# Substitutions in a nanobody against KhpA

The nanobody covered the strands of the bacterial RNA-binding protein KhpA, reached a neighbouring helical patch, and ran alongside the glycine-rich tail at the end of the target sequence. This surface offered small hydrophobic patches, charged side chains and exposed backbone.

Target sequence: MKELVEFLARSLVDHPDQVRVNEVAGEQTVILEVRVAPEDVGKIIGKQGRIARAIRTVARAVGARAGKRVEVEILDGGGPATAGR

Starting nanobody: ELQLVESGGGLVQAGGSLTVSCAASGFFFGNVMKGWSRQAPGKERELVAAIRSDQPEMYADTVKGRFTISRDNAKNTLYLQMNSLKPEDTAMYYCAKFQNFFYHAIGYWGQGTQVTVSG

All structures were predicted, and each binding outcome was computed from them rather than measured. Numbering is sequential along each chain and follows no antibody scheme. Each variant was built from and compared with the best design so far, called the reference.

## E57W and I106Y

Binder Glu57 in CDR2 grazed target Ala25 and Gly26, while Ile106 in CDR3 grazed target Asp76 and Gly78. With tryptophan and tyrosine in their places, predicted affinity decreased sharply. No reliable binding pose emerged. The rings may have been too bulky, but their effects could not be separated.

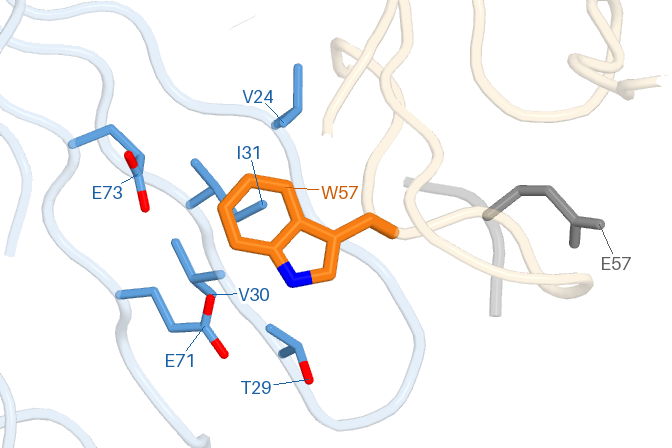
E57W overlaid on the reference pose, with the old side chain gray, the new one orange, and target residues including Val24, Thr29 and Ile31 blue. Only one of the repeated predictions is pictured each time, with dashes for its possible hydrogen bonds; only those that persist from model to model count as bonds in the text.

## M58D and F102W

Binder Met58 in CDR2 lay against target Val24, Ala25, Gly26, Thr29 and Ile31, and Phe102 in CDR3 brushed target Arg56. Substituting aspartate and tryptophan sent computed binding far down, and the nanobody could not be placed with confidence. A charge on that largely nonpolar patch was a plausible cause, though F102W may have contributed.

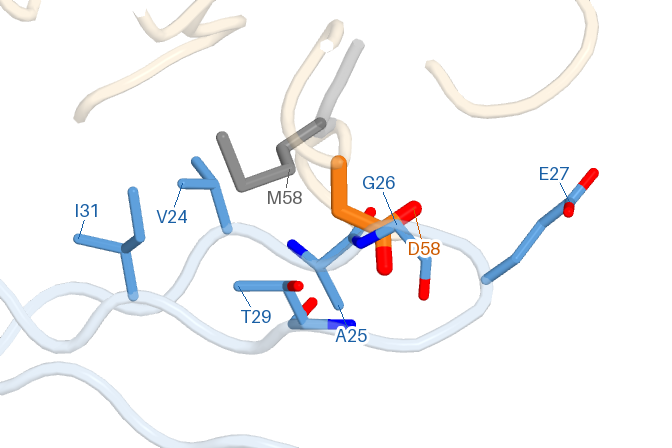
M58D on the reference pose, beside target Val24, Ala25, Gly26 and Ile31.

## M58F

Phenylalanine alone replaced binder Met58 on the patch around target Val24 and Ile31. This variant was predicted to bind far more weakly. It had no dependable pose, which suggested that hydrophobicity was insufficient and that methionine's slender, flexible shape mattered.

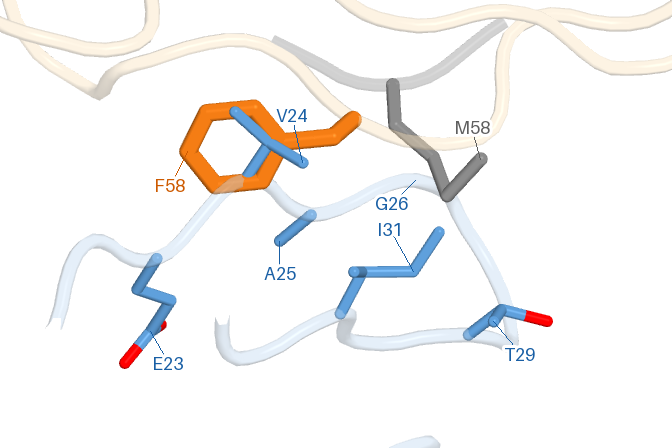
M58F on the reference pose, near target Val24, Thr29 and Ile31.

## G107E

Binder Gly107 in CDR3, which shared a backbone hydrogen bond with target Gly79, became glutamate. Predicted affinity increased, and this variant became the reference. Glu107 kept the bond and added a salt bridge to target Arg35. That pairing probably outweighed both the nearby negative charge of target Glu33 and the loss of a hydrogen bond from the binder's Arg45 backbone to target Arg35.

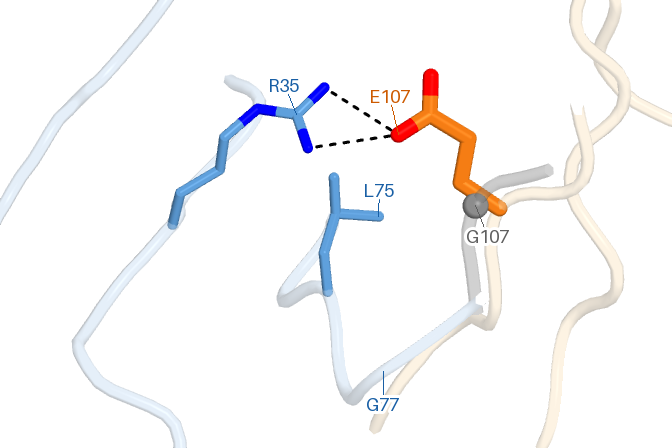
G107E with target Arg35, Leu75 and Gly77.

## N100I

Isoleucine replaced binder Asn100, a CDR3 residue hydrogen-bonded to target Glu73. The modelled interface improved, and N100I was carried forward. Ile100 rested against Glu73, which gained a salt bridge with binder Arg52. Removing the asparagine may have freed the carboxylate for a charged partner.

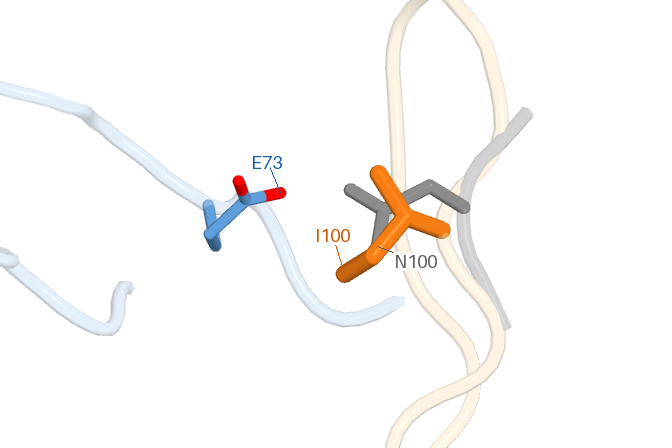
N100I beside target Glu73.

## R52K

Binder Arg52 in CDR2 contacted target Ile31 and formed salt bridges with Glu71 and Glu73. Substituting lysine left computed binding about the same, so the reference stayed. Lys52 reproduced those contacts, suggesting that either positive side chain suited the acidic pair. Binder Ile100 lost its contact with target Glu73 at no evident cost.

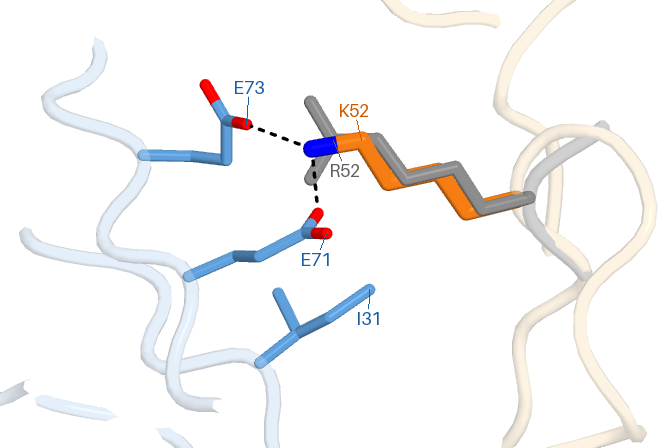
R52K with target Ile31, Glu71 and Glu73.

## A105R

Binder Ala105 in CDR3 formed backbone-to-backbone hydrogen bonds with target Ile74 and Asp76. Arginine here was expected to hurt binding and was not kept. It preserved those bonds, touched target Leu75 and added salt bridges to Glu33 and Glu73. Elsewhere, binder Met33 left target Ile31, and binder Glu44 switched from target Arg20 to Arg35. Accommodating the long side chain may have cost more than the new charge pairs returned.

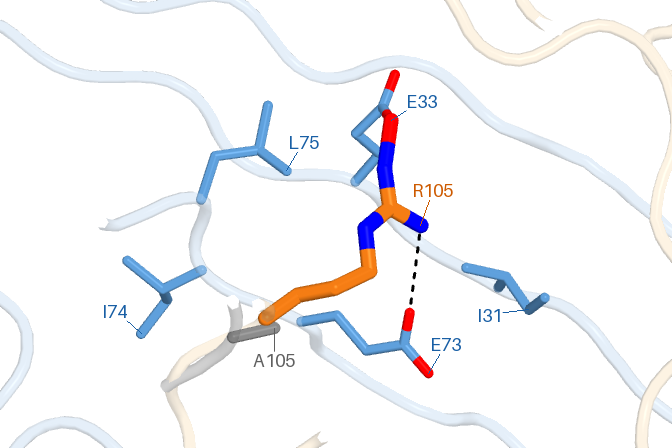
A105R among target Glu33, Glu73, Ile74 and Leu75.

## A105Y

Tyrosine next replaced binder Ala105, the backbone partner of target Ile74 and Asp76. Computed binding went down. Tyr105 retained the pairing and lay against target Glu73, while binder His104 gained contacts with Ile74 and Asp76. However, binder Met33 and Ile100 lost their packing against target Ile31 and Glu73, respectively, so the ring probably crowded its neighbours.

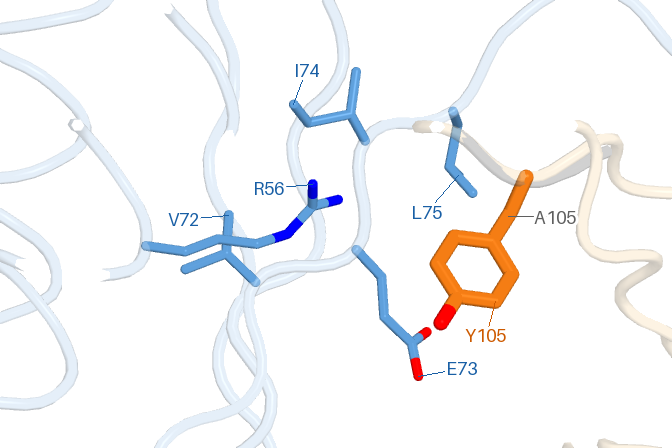
A105Y with target Arg56, Glu73, Ile74 and Leu75.

## M58F in the Ile100 and Glu107 background

Binder Met58 still covered the patch around target Val24 and Ile31 when phenylalanine was tried in the updated reference. The modelled interface deteriorated severely, again with no trustworthy pose. The CDR3 substitutions apparently could not compensate for a poor fit in CDR2.

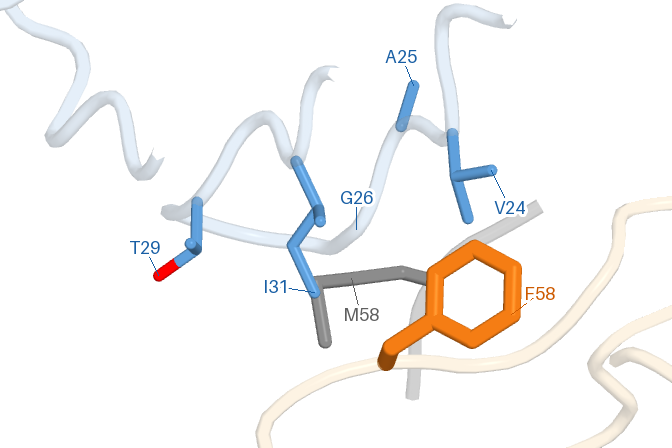
M58F beside target Val24, Ala25, Gly26, Thr29 and Ile31.

## M58Y

Tyrosine took the place of binder Met58 against the same target patch. Predicted affinity fell steeply. Without a credible pose its contacts were unknown, but the result fitted the idea that this site accommodated a flexible chain better than a rigid ring.

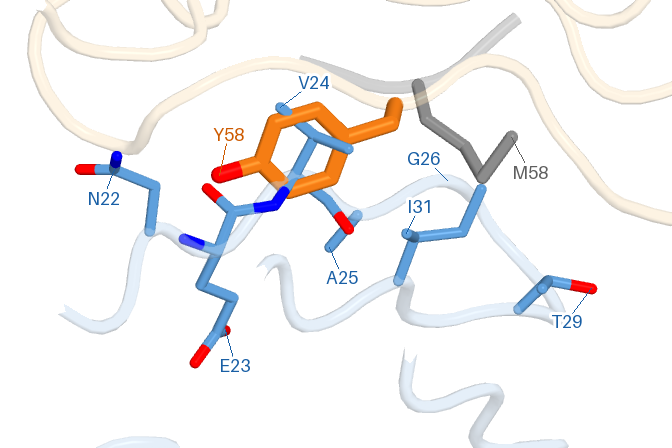
M58Y on the reference pose, near target Val24, Thr29 and Ile31.

## A105Q

Binder Ala105, paired with the backbone of target Ile74 and Asp76, became glutamine. The variant was predicted to bind much more weakly. Gln105 held no consistent target contact, and binder Ile100 came away from target Glu73. Losing the backbone bonds, which arginine and tyrosine had preserved, may explain the larger penalty.

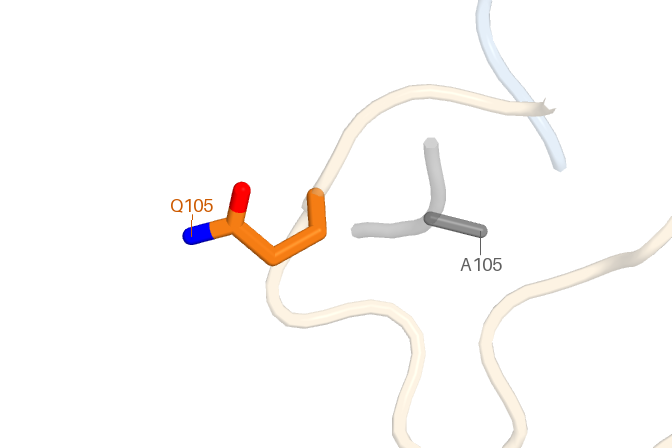
A105Q, with the reference binder overlaid on the variant's pose.

## R52K and I106A

Lysine replaced binder Arg52, the partner of target Ile31, Glu71 and Glu73, while alanine replaced Ile106, which only skimmed target Asp76, Gly77 and Gly78. Computed binding went up, and both substitutions entered the reference.

Lys52 kept both salt bridges, and Ala106 settled against target Gly77. Binder Tyr108 took over from Trp109 against target Gly78, although the salt bridge from binder Glu44 to target Arg20 was lost. Because R52K alone had been neutral, the gain probably came from the smaller residue at 106 fitting the tail more closely, at least with Lys52 present.

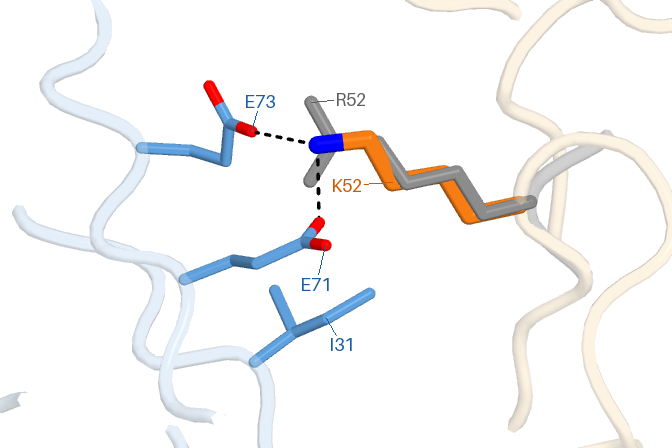
The R52K substitution of this pair, with target Ile31, Glu71 and Glu73.

## Y108K

Binder Tyr108 in CDR3, now resting on target Gly78, was changed to lysine. Predicted affinity decreased greatly, and the pose became uncertain. A flat ring can lie against the exposed backbone of glycine, a role that a flexible, charged chain probably filled poorly.

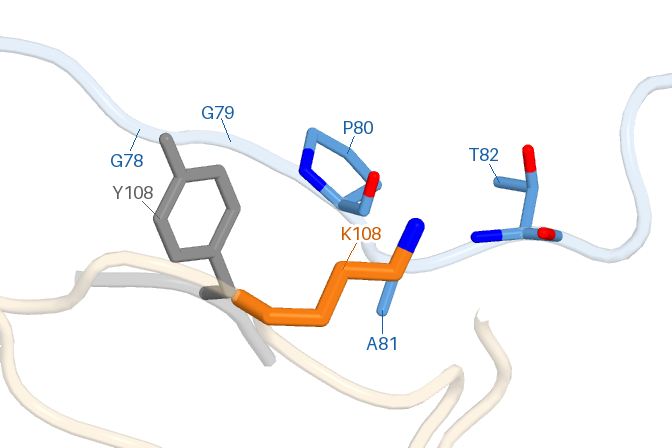
Y108K on the reference pose, along target Gly78 to Thr82.

## E57D and Y59V

Binder Glu57 lightly touched target Ala25 and Gly26, and Tyr59 shared a backbone hydrogen bond with Ala25. Replacing them with aspartate and valine was expected to hurt binding badly. No reliable pose was available to explain why. Either substitution might have altered the backbone around binder Met58, which lay between them.

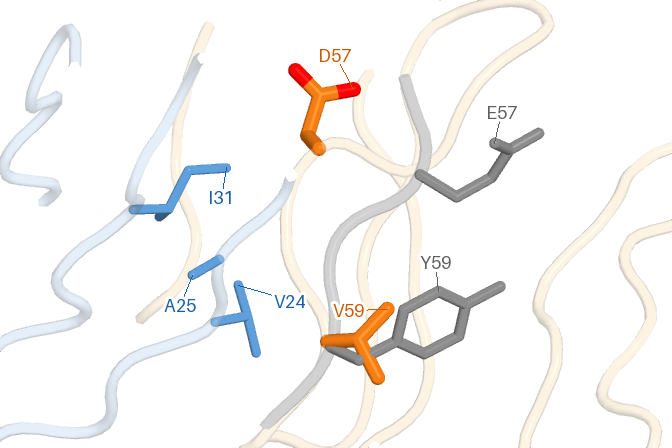
Y59V and E57D on the reference pose, with target Val24, Ala25 and Ile31.

## E107N

Asparagine replaced binder Glu107, which paired with target Arg35 through its charge and with Gly79 through its backbone. Computed binding dropped sharply. The backbone bond survived but the salt bridge did not, and binder Lys52 also lost its packing and its bridge to target Glu73. Together with G107E, this pointed to the value of a negative charge facing Arg35.

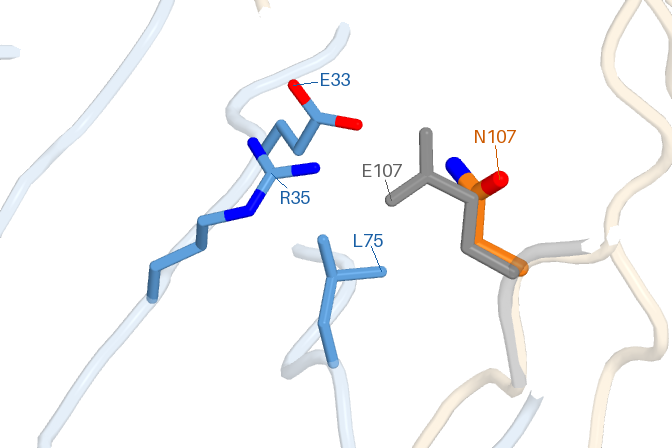
E107N with target Glu33, Arg35 and Leu75.

## F98P

Binder Phe98 in CDR3, which lay against target Leu75, became proline. The modelled interface deteriorated greatly. Pro98 only grazed target Glu73, the nanobody shifted, and binder Leu2 and Leu4 lost contact with target Ala81. Proline probably both removed a hydrophobic support and constrained the base of the loop.

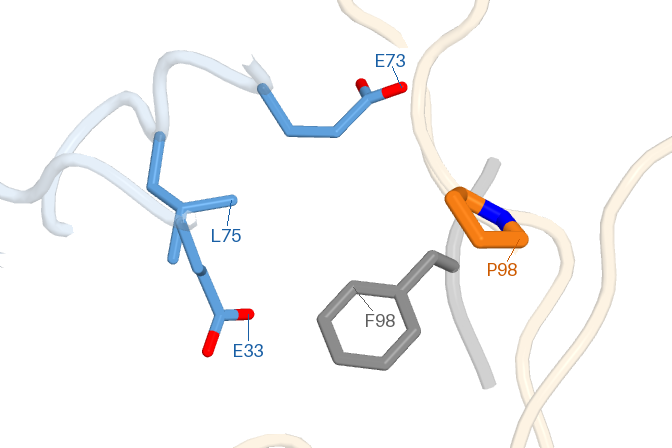
F98P near target Glu33, Glu73 and Leu75.

## Y103A

Binder Tyr103 in CDR3 contacted target Ile45, Gln48 and Gly49 and hydrogen-bonded to the Gln48 backbone. Trimming it to alanine left predicted affinity essentially unchanged, and the reference was retained. Only the residue's backbone hydrogen bond to target Arg56 remained. Despite its contacts, the ring apparently offered little net benefit.

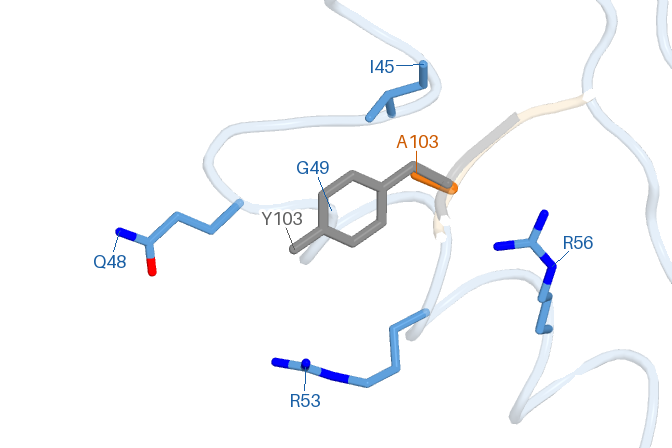
Y103A with target Ile45, Gln48, Gly49 and Arg56.

## R52K, N100I, I106A and G107E together

The best design carried these four substitutions and was predicted to bind far more tightly than the start. Confidence in its modelled interface was moderate.

Final nanobody: ELQLVESGGGLVQAGGSLTVSCAASGFFFGNVMKGWSRQAPGKERELVAAIKSDQPEMYADTVKGRFTISRDNAKNTLYLQMNSLKPEDTAMYYCAKFQIFFYHAAEYWGQGTQVTVSG

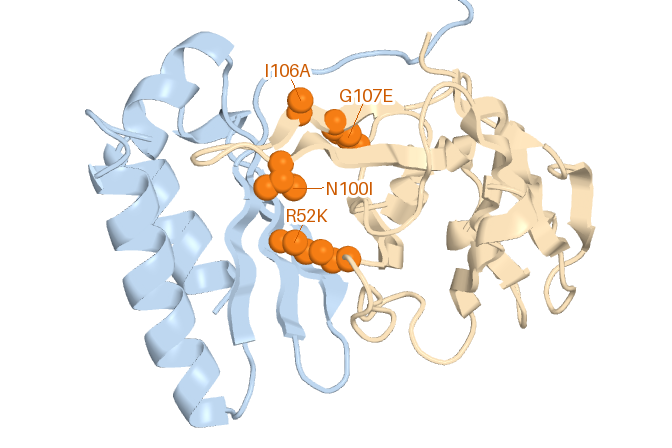
The final complex, with the target pale blue, the binder pale orange, and side chains that differ from the start as orange spheres.

## What the predictions favored against KhpA

On the target's strands, the predictions favored a flexible methionine at binder position 58 against Val24 and Ile31, and phenylalanine at 98 against Leu75. They also favored complementary charges: glutamate at 107 facing target Arg35, and lysine or arginine at 52 facing target Glu71 and Glu73. Nearby, nonpolar isoleucine was preferred to asparagine at binder position 100.

Along the last strand and tail, the favored design hydrogen-bonded to the target backbone through binder Ala105, Glu107 and Trp109. Small side chains suited 105 and probably 106, and tyrosine suited 108. The ring at 103 appeared dispensable.

The predictions argued against aromatic rings at binder position 58, larger residues at 105, loss of the charge at 107, lysine at 108 and proline at 98. Positions 57, 59 and 102 remained unresolved, because they were changed only in unfavorable pairs. Extra contacts alone were a poor guide, as even new salt bridges could accompany weaker computed binding when the surrounding fit changed.